Substitutions in a minibinder against a DUF4440 domain-containing protein

The starting design was a 65-residue helical minibinder, and its target was a DUF4440 domain-containing protein from Bacillota. Nothing here was measured: all structures and outcomes are computational predictions.

Target sequence: MKDAIQTSKTIWNAMHEENKEALETYIMPNAWFVHMGITADRDEEIAIIMKRGIVYDTINIEKQEVNTVGPVTFVYSKMKLTAIVNGQSVTNPFVVTEAYIEEEGKLRLASMSYTRINY

Starting design: SELEEVRRRKREGHRRLRELERELEGIKPESEEGRRRRKEIRIAILEVVIEIHWPLDAIEEKLLQ

Folding the sequences together gives this model.
Amino acid sequence: MKDAIQTSKTIWNAMHEENKEALETYIMPNAWFVHMGITADRDEEIAIIMKRGIVYDTINIEKQEVNTVGPVTFVYSKMKLTAIVNGQSVTNPFVVTEAYIEEEGKLRLASMSYTRINY
Amino acid sequence: SELEEVRRRKREGHRRLRELERELEGIKPESEEGRRRRKEIRIAILEVVIEIHWPLDAIEEKLLQ
């Protein structure tokens, strides 16, 4: 059974590589994502990545903290994320909240929420 | 100016967002065709929200420093 940090890094690498198969493997089919107050299901999130609506150019994970609450393991990933959106490259700081549940002996992402850091 | 251009693009983005949200509310989720169309609109909404809040907000913030 992989630990949550390894699963998190696998997912972030899959977003960078635009690896649809890996994303479908490690993300629950009914998982939701939150971007700037808008929800997306797994299919919608993968679709925007595959059409390059968000290009994850550089994912600089600065720190990850793990907290387990009942059946849910949370990973809080503090990062500087350089993304290309509509031809515009920008770096934003986030803490991303990633919720994992165990399914058939492996961890899969159930929720991912982007919280922009306001300094 | 660059600041005025960013602000113009944000206003256009917010206008587009409201249009998409109204369109989404007009499509029933019970049919396969309706679910498919709603997903297309939700993806478009996500693109607009991300464009406003990832690059445009960041650029505006930098220009106001």

The binder lay against the target along its second helix. At one end, its Lys39 and Arg42 paired with the target's acidic Asp41 and Glu44. In the middle, binder residues Ile43, Leu46, Val49 and Ile50 covered a surface that included target His35, Ile38 and Ile48. Farther along, the binder's Trp54 sat among target Met36, Leu81, Ala83 and Phe94. Each design below made one substitution in the template, meaning the best binder so far.

Design 1. Glu51→Asn changed a binder residue that had hydrogen-bonded to and rested against the target's Asn86. Predicted affinity was essentially unchanged, and the template was kept. The shorter, neutral side chain left Asn86 and touched target Gly53 instead, suggesting that the hydrogen bond was worth little or was offset by small shifts elsewhere.

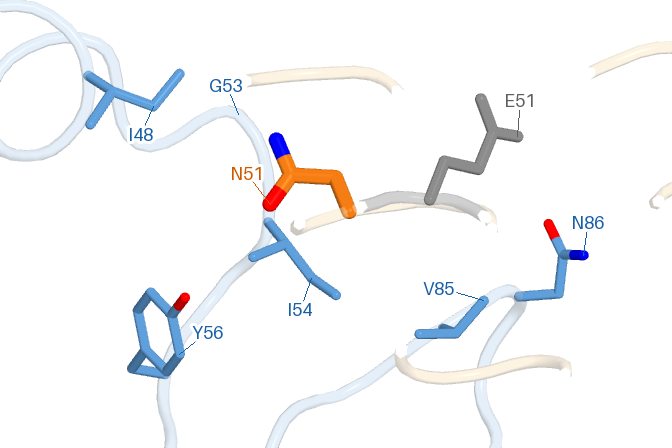
Glu51→Asn near target Gly53, Val85 and Asn86, with the old side chain in gray, the new one in orange and target residues in blue. Each close-up shows one of several predicted models, with close polar atoms joined by dashes; the text follows the consensus of the predictions, so the two can differ.

Design 2. Glu61→Lys reversed the charge of a residue that had formed a salt bridge with target Arg116. The modelled interface neither improved nor deteriorated, so Glu61 stayed. Lysine only grazed target Tyr119, while the binder's His53 gained a backbone hydrogen bond with Arg116. An ion pair at the edge of an interface competes with water, which may be why this one was dispensable.

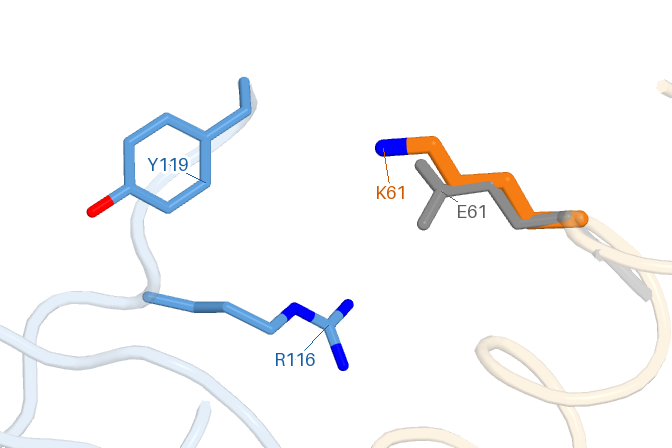
Glu61→Lys with target Arg116 and Tyr119.

Design 3. Leu46→Arg put a long, positive side chain where leucine had packed against target His35 and Ile48. This design was predicted to bind about as well as the template and was set aside. Arginine kept Ile48, exchanged His35 for Ala40 and formed a salt bridge with target Glu45. The ion pair may only have repaid the cost of bringing a charge into a largely nonpolar patch.

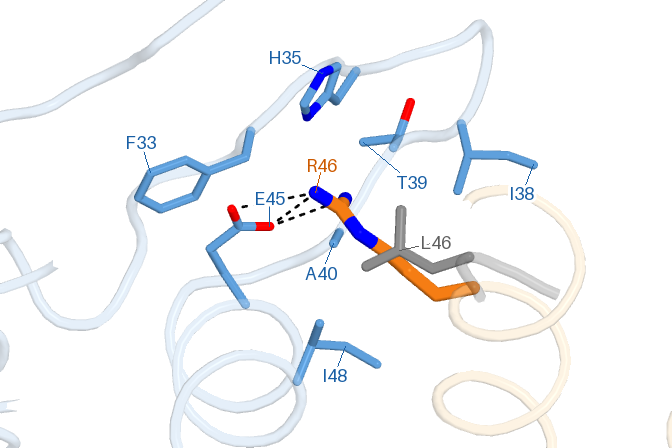
Leu46→Arg among target residues including His35, Ala40, Glu45 and Ile48.

Design 4. Glu51→Ser placed a small hydroxyl side chain at the position that had hydrogen-bonded to target Asn86. Predicted affinity held level, and the template stood. Serine scarcely reached target Val85 and Asn86, so the design apparently tolerated losing most of its contact here.

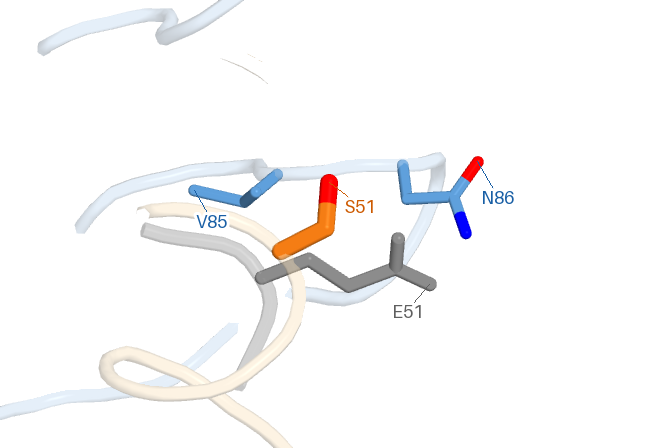
Glu51→Ser beside target Val85 and Asn86.

Design 5. Leu46→Met replaced the branched leucine on target His35 and Ile48 with a flexible, unbranched side chain. There was no appreciable change in the modelled interface, and leucine was retained. Methionine lay against target Ala40, Glu45 and Ile48 but left His35, which looked like an even trade.

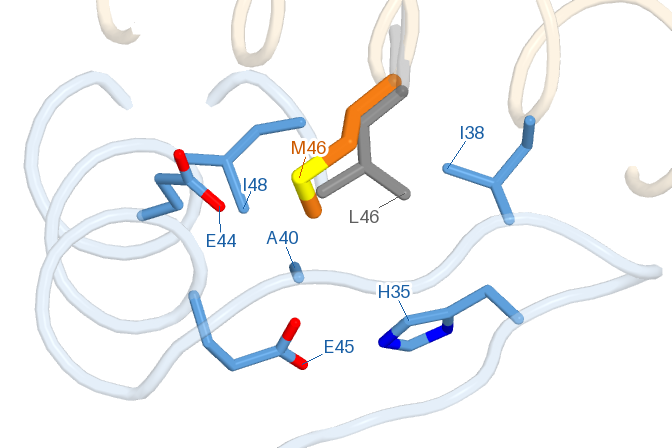
Leu46→Met with target His35, Ala40, Glu45 and Ile48.

Design 6. Glu51→Asp kept the negative charge but shortened the side chain that had reached target Asn86. Predicted binding was much the same, so the substitution was not adopted. Aspartate made only glancing contact with target Val85 and Asn86. With asparagine, serine and aspartate all equivalent to glutamate, neither charge nor reach seemed important here.

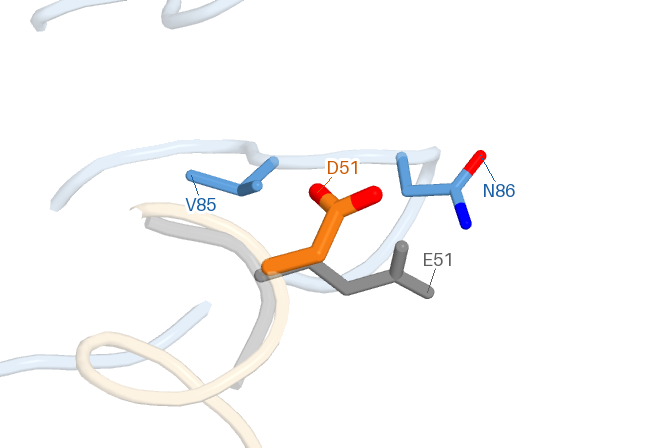
Glu51→Asp beside target Val85 and Asn86.

Design 7. Leu46→Ile exchanged the residue on target His35 and Ile48 for its isomer, which branches closer to the backbone. Predicted affinity increased greatly, and this design became the template. Isoleucine gave up His35 and packed against target Ile38, Ala40, Glu44 and Ile48. Elsewhere, binder Ile43 reached target Ile48, and Arg9 in the first helix met target Gln88. Since size and hydrophobicity were unchanged, shape was the likely cause: isoleucine bridged Ile38 and Ile48, as neither arginine nor methionine had.

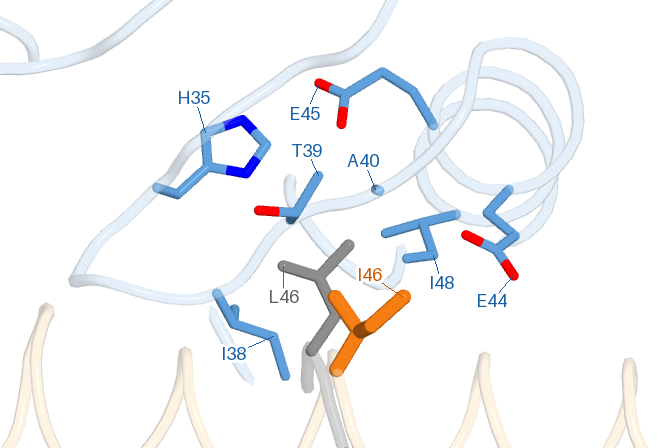
Leu46→Ile among target residues including His35, Ile38, Ala40, Glu44 and Ile48.

Design 8. Leu56→Trp introduced a large aromatic ring at a position with no consistent target contact. The design was predicted to bind neither better nor worse and was not carried forward. Tryptophan settled against target Gln88, but binder Arg9 lost that residue, and binder Ile50 lost target His35 and Ile54. The added bulk seemed to redistribute contacts without improving the fit.

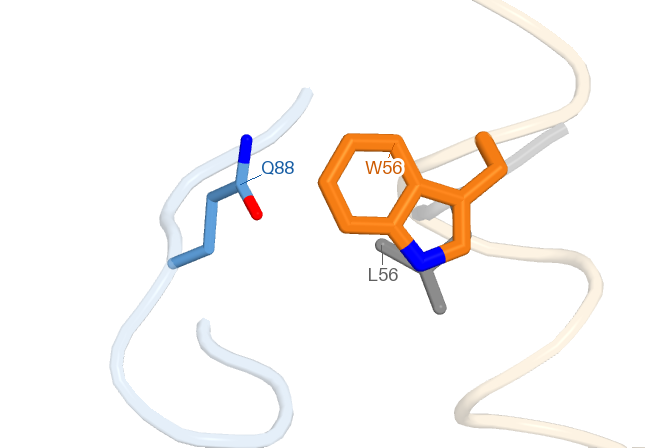
Leu56→Trp beside target Gln88.

Design 9. Ile43→Leu moved the branch point of a side chain that had packed against target Glu44 and Ile48. The modelled interface deteriorated, and Ile43 was kept. Leucine held both contacts and added target Ala47, but a turn away, binder Lys39 lost its salt bridge with Asp41 and its packing on Glu44. The altered shape may have shifted this end of the helix relative to the acidic patch.

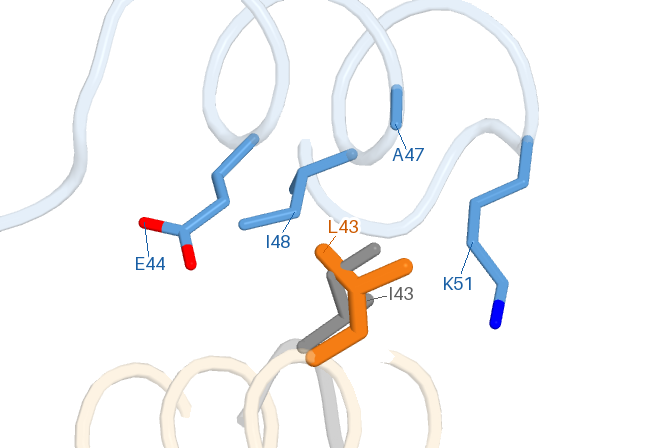
Ile43→Leu with target Glu44, Ala47, Ile48 and Lys51.

Design 10. Pro55→Leu replaced a proline in the second helix that had rested on target Val85, Gln88 and Val90. The result was predicted to bind better and became the new template. Leucine touched the same residues, while neighboring Trp54 gained contact with target Ile54. The contacts alone did not explain the gain. Leucine may have covered the valines more fully, or steadied the helix by restoring the backbone NH that proline lacks.

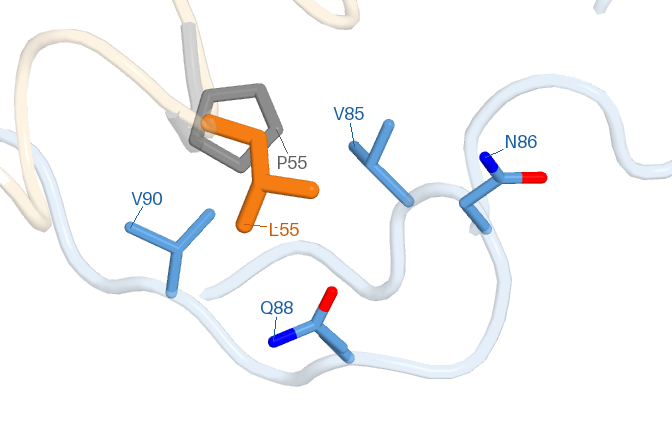
Pro55→Leu with target Val85, Asn86, Gln88 and Val90.

Design 11. Ile46→Tyr brought an aromatic ring and a hydroxyl to the position that had packed against target Ile38, Ala40, Glu44 and Ile48. Predicted affinity increased, and the substitution was carried forward. Tyrosine kept Ile38, Ala40 and Ile48, and it both packed against and hydrogen-bonded to target His35 and Glu45. It appeared to suit a mixed site, with the ring covering the nonpolar surface and the hydroxyl meeting the polar groups.

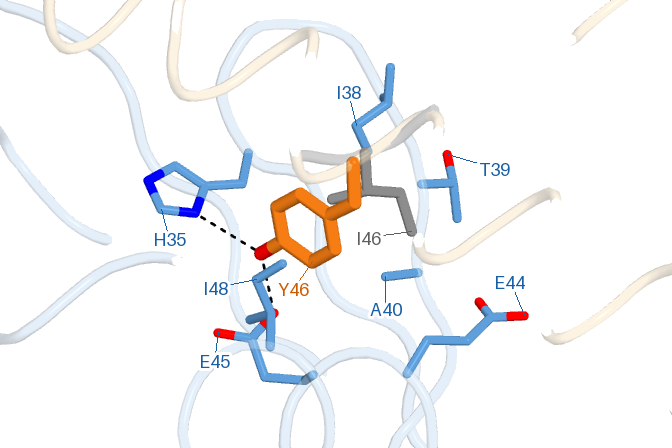
Ile46→Tyr among target residues including His35, Ile38, Ala40, Glu45 and Ile48.

Design 12. His53→Val substituted a small, branched side chain for the ring that had lain against target Met36. The modelled interface deteriorated sharply, so histidine remained. Valine still touched Met36, but binder Val49 lost that residue and binder Ile43 lost target Ala47. These changes seemed small for so large an effect. A flat ring may have covered methionine better, and valine is also a poor helix former.

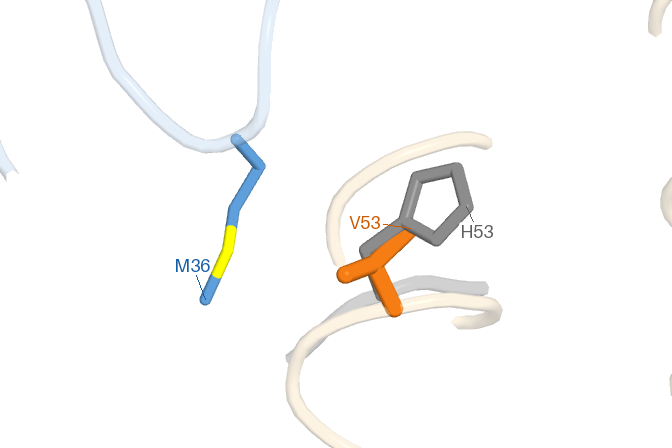
His53→Val beside target Met36.

Design 13. Tyr46→Phe removed only the hydroxyl of the residue that had hydrogen-bonded to target His35 and Glu45 and packed across Ile38, Ala40 and Ile48. This design was predicted to bind worse, and tyrosine was retained. Phenylalanine packed against all the same residues without the hydrogen bonds, and binder Trp54 also lost its hydrogen bond to His35. The comparison suggested that the hydroxyl contributed beyond what the ring supplied.

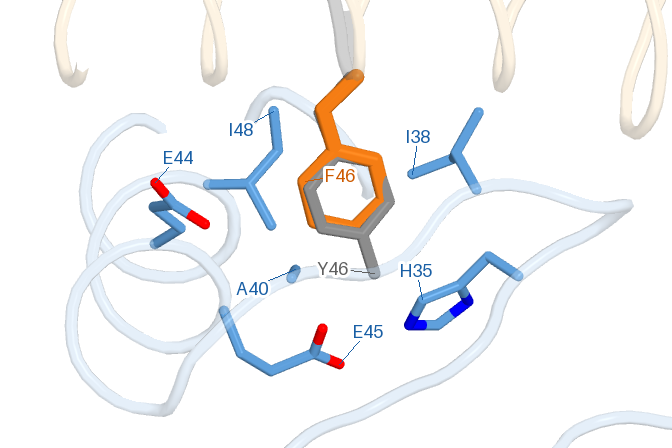
Tyr46→Phe with target His35, Ile38, Ala40, Glu45 and Ile48.

Design 14. Ile50→Ala cut back to a methyl group the side chain that had packed against target Ile48, Ile54 and Val85. Predicted affinity decreased steeply, and the template was left as it was. Alanine touched target Met36, Ile54 and Val85 but no longer Ile48. Binder Tyr46 and Trp54 picked up contacts nearby, although Trp54 lost its hydrogen bond to target His35. The neighbors probably could not make up for the missing hydrophobic volume.

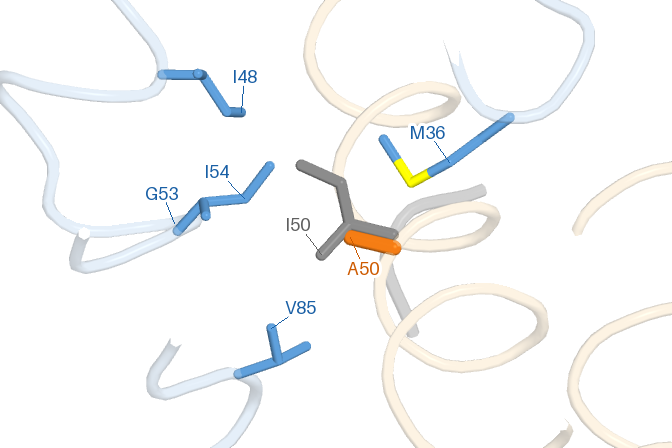
Ile50→Ala with target Met36, Ile48, Ile54 and Val85.

Design 15. Tyr46→Leu restored the starting residue in place of the tyrosine that had spanned target His35, Ile38, Ala40, Glu45 and Ile48. It was predicted to bind far worse and was dropped. Leucine reached only His35 and Ile48, and binder Ile50 also lost Ile48. The loss exceeded that with phenylalanine, suggesting that broad packing mattered in addition to the hydrogen bonds.

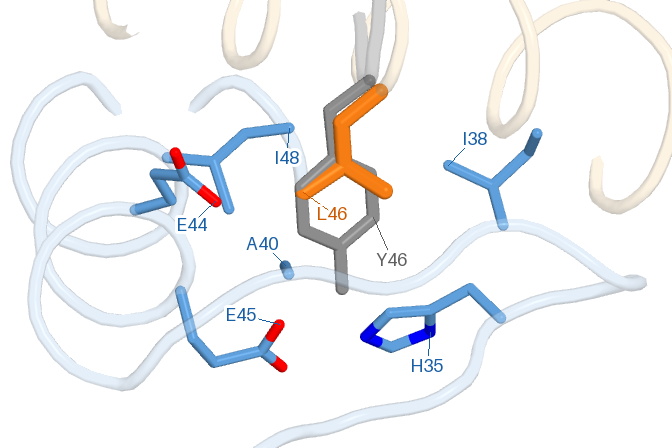
Tyr46→Leu with target His35, Ile38, Ala40, Glu45 and Ile48.

Design 16. Arg42→Leu put a nonpolar side chain where arginine had formed a salt bridge with target Glu44 and hydrogen-bonded to the backbone of target Thr39. Predicted affinity decreased greatly, and Arg42 stayed. The variant could not be placed reliably on the target, so its contacts were unknown. Leucine can make neither polar interaction, and arginine had probably helped fix the position of the helix.

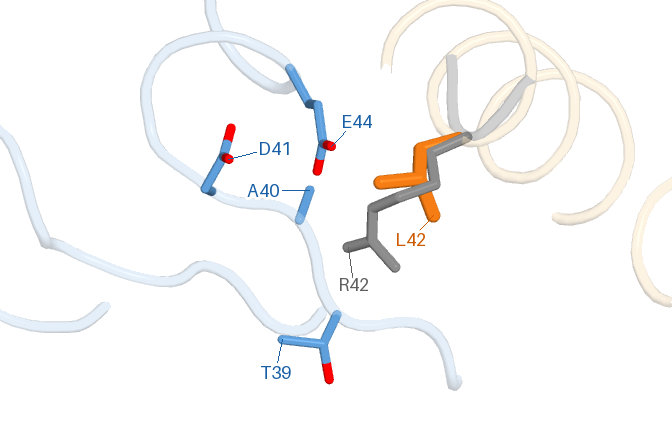
Arg42→Leu, with the variant laid onto the earlier design's pose, near target Thr39, Asp41 and Glu44.

Design 17. Arg9→Lys preserved the charge of a first-helix residue that had only brushed target Asn86 and Gln88. The modelled interface was about as good as before, and the template did not change. Lysine made no lasting contact with the target, consistent with a marginal role for this position.

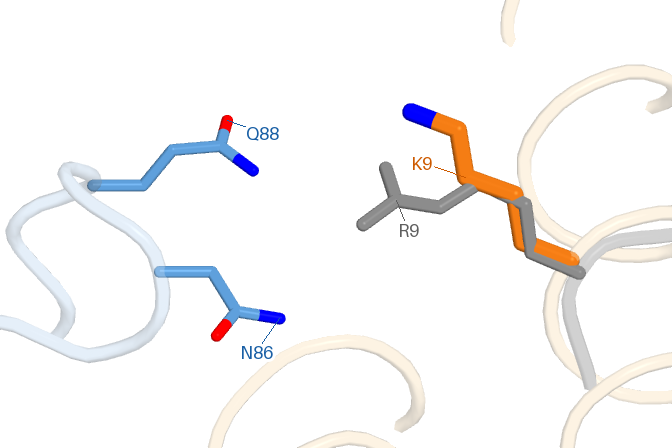
Arg9→Lys near target Asn86 and Gln88.

Design 18. Tyr46→Lys placed a flexible, positive side chain where tyrosine had hydrogen-bonded to target His35 and Glu45 and covered Ile38, Ala40 and Ile48. A large decrease in predicted affinity followed, and tyrosine was kept. Lysine formed a salt bridge with Glu45 but packed only against Ile48. Arginine had made the same ion pair and merely matched leucine, so charge appeared to be a poor replacement for filling this site.

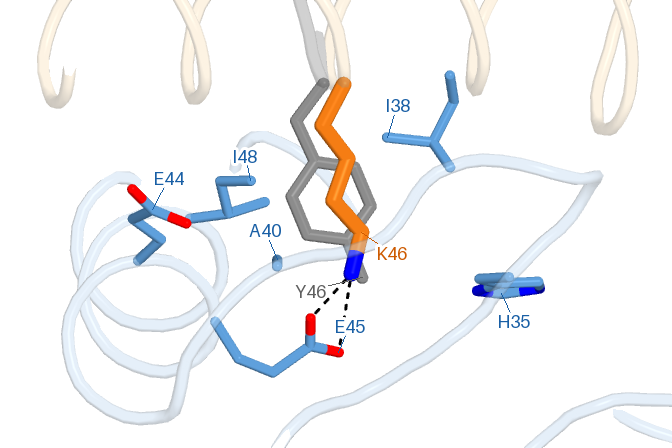
Tyr46→Lys with target His35, Ile38, Ala40, Glu45 and Ile48.

The best binder overall was design 11, which differed from the start by Leu46→Tyr, reached by way of isoleucine, and Pro55→Leu. It was predicted to bind far better than the starting design, and its interface was modelled with confidence.

Final design: SELEEVRRRKREGHRRLRELERELEGIKPESEEGRRRRKEIRIAIYEVVIEIHWLLDAIEEKLLQ

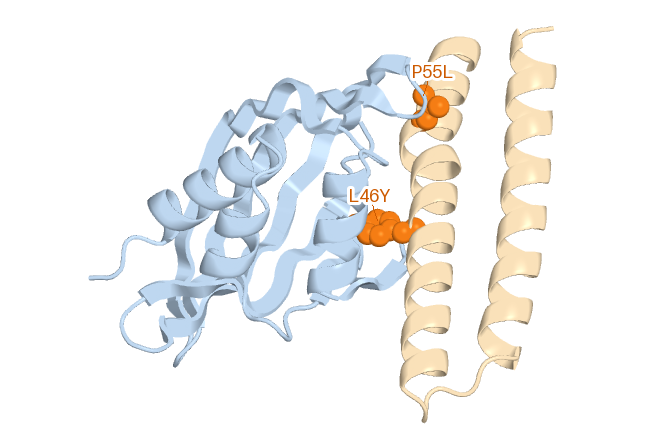
The whole final complex, with the target in pale blue, the binder in pale orange and the side chains that differ from the start as orange spheres.

For this target, the predictions favored a helix with a well-filled hydrophobic center and a few well-placed polar groups. At binder position 46 they favored tyrosine, covering target Ile38, Ala40 and Ile48 while hydrogen-bonding to His35 and Glu45. Around it they favored arginine at 42 for target Thr39 and Glu44, isoleucine at 43 and 50, histidine at 53 against Met36, and leucine at 55 over Val85 and Val90. Binder Trp54 was extensively packed among target Met36, Leu81 and Phe94, but it was never substituted, so its importance was inferred from contacts alone. The substitutions tried at binder positions 9, 51, 56 and 61 made little difference. The predictions argued against shrinking Ile50, putting leucine at 42 or 43 or valine at 53, and trading the tyrosine at 46 for a side chain that lacked its hydroxyl, covered less surface or offered a charge instead.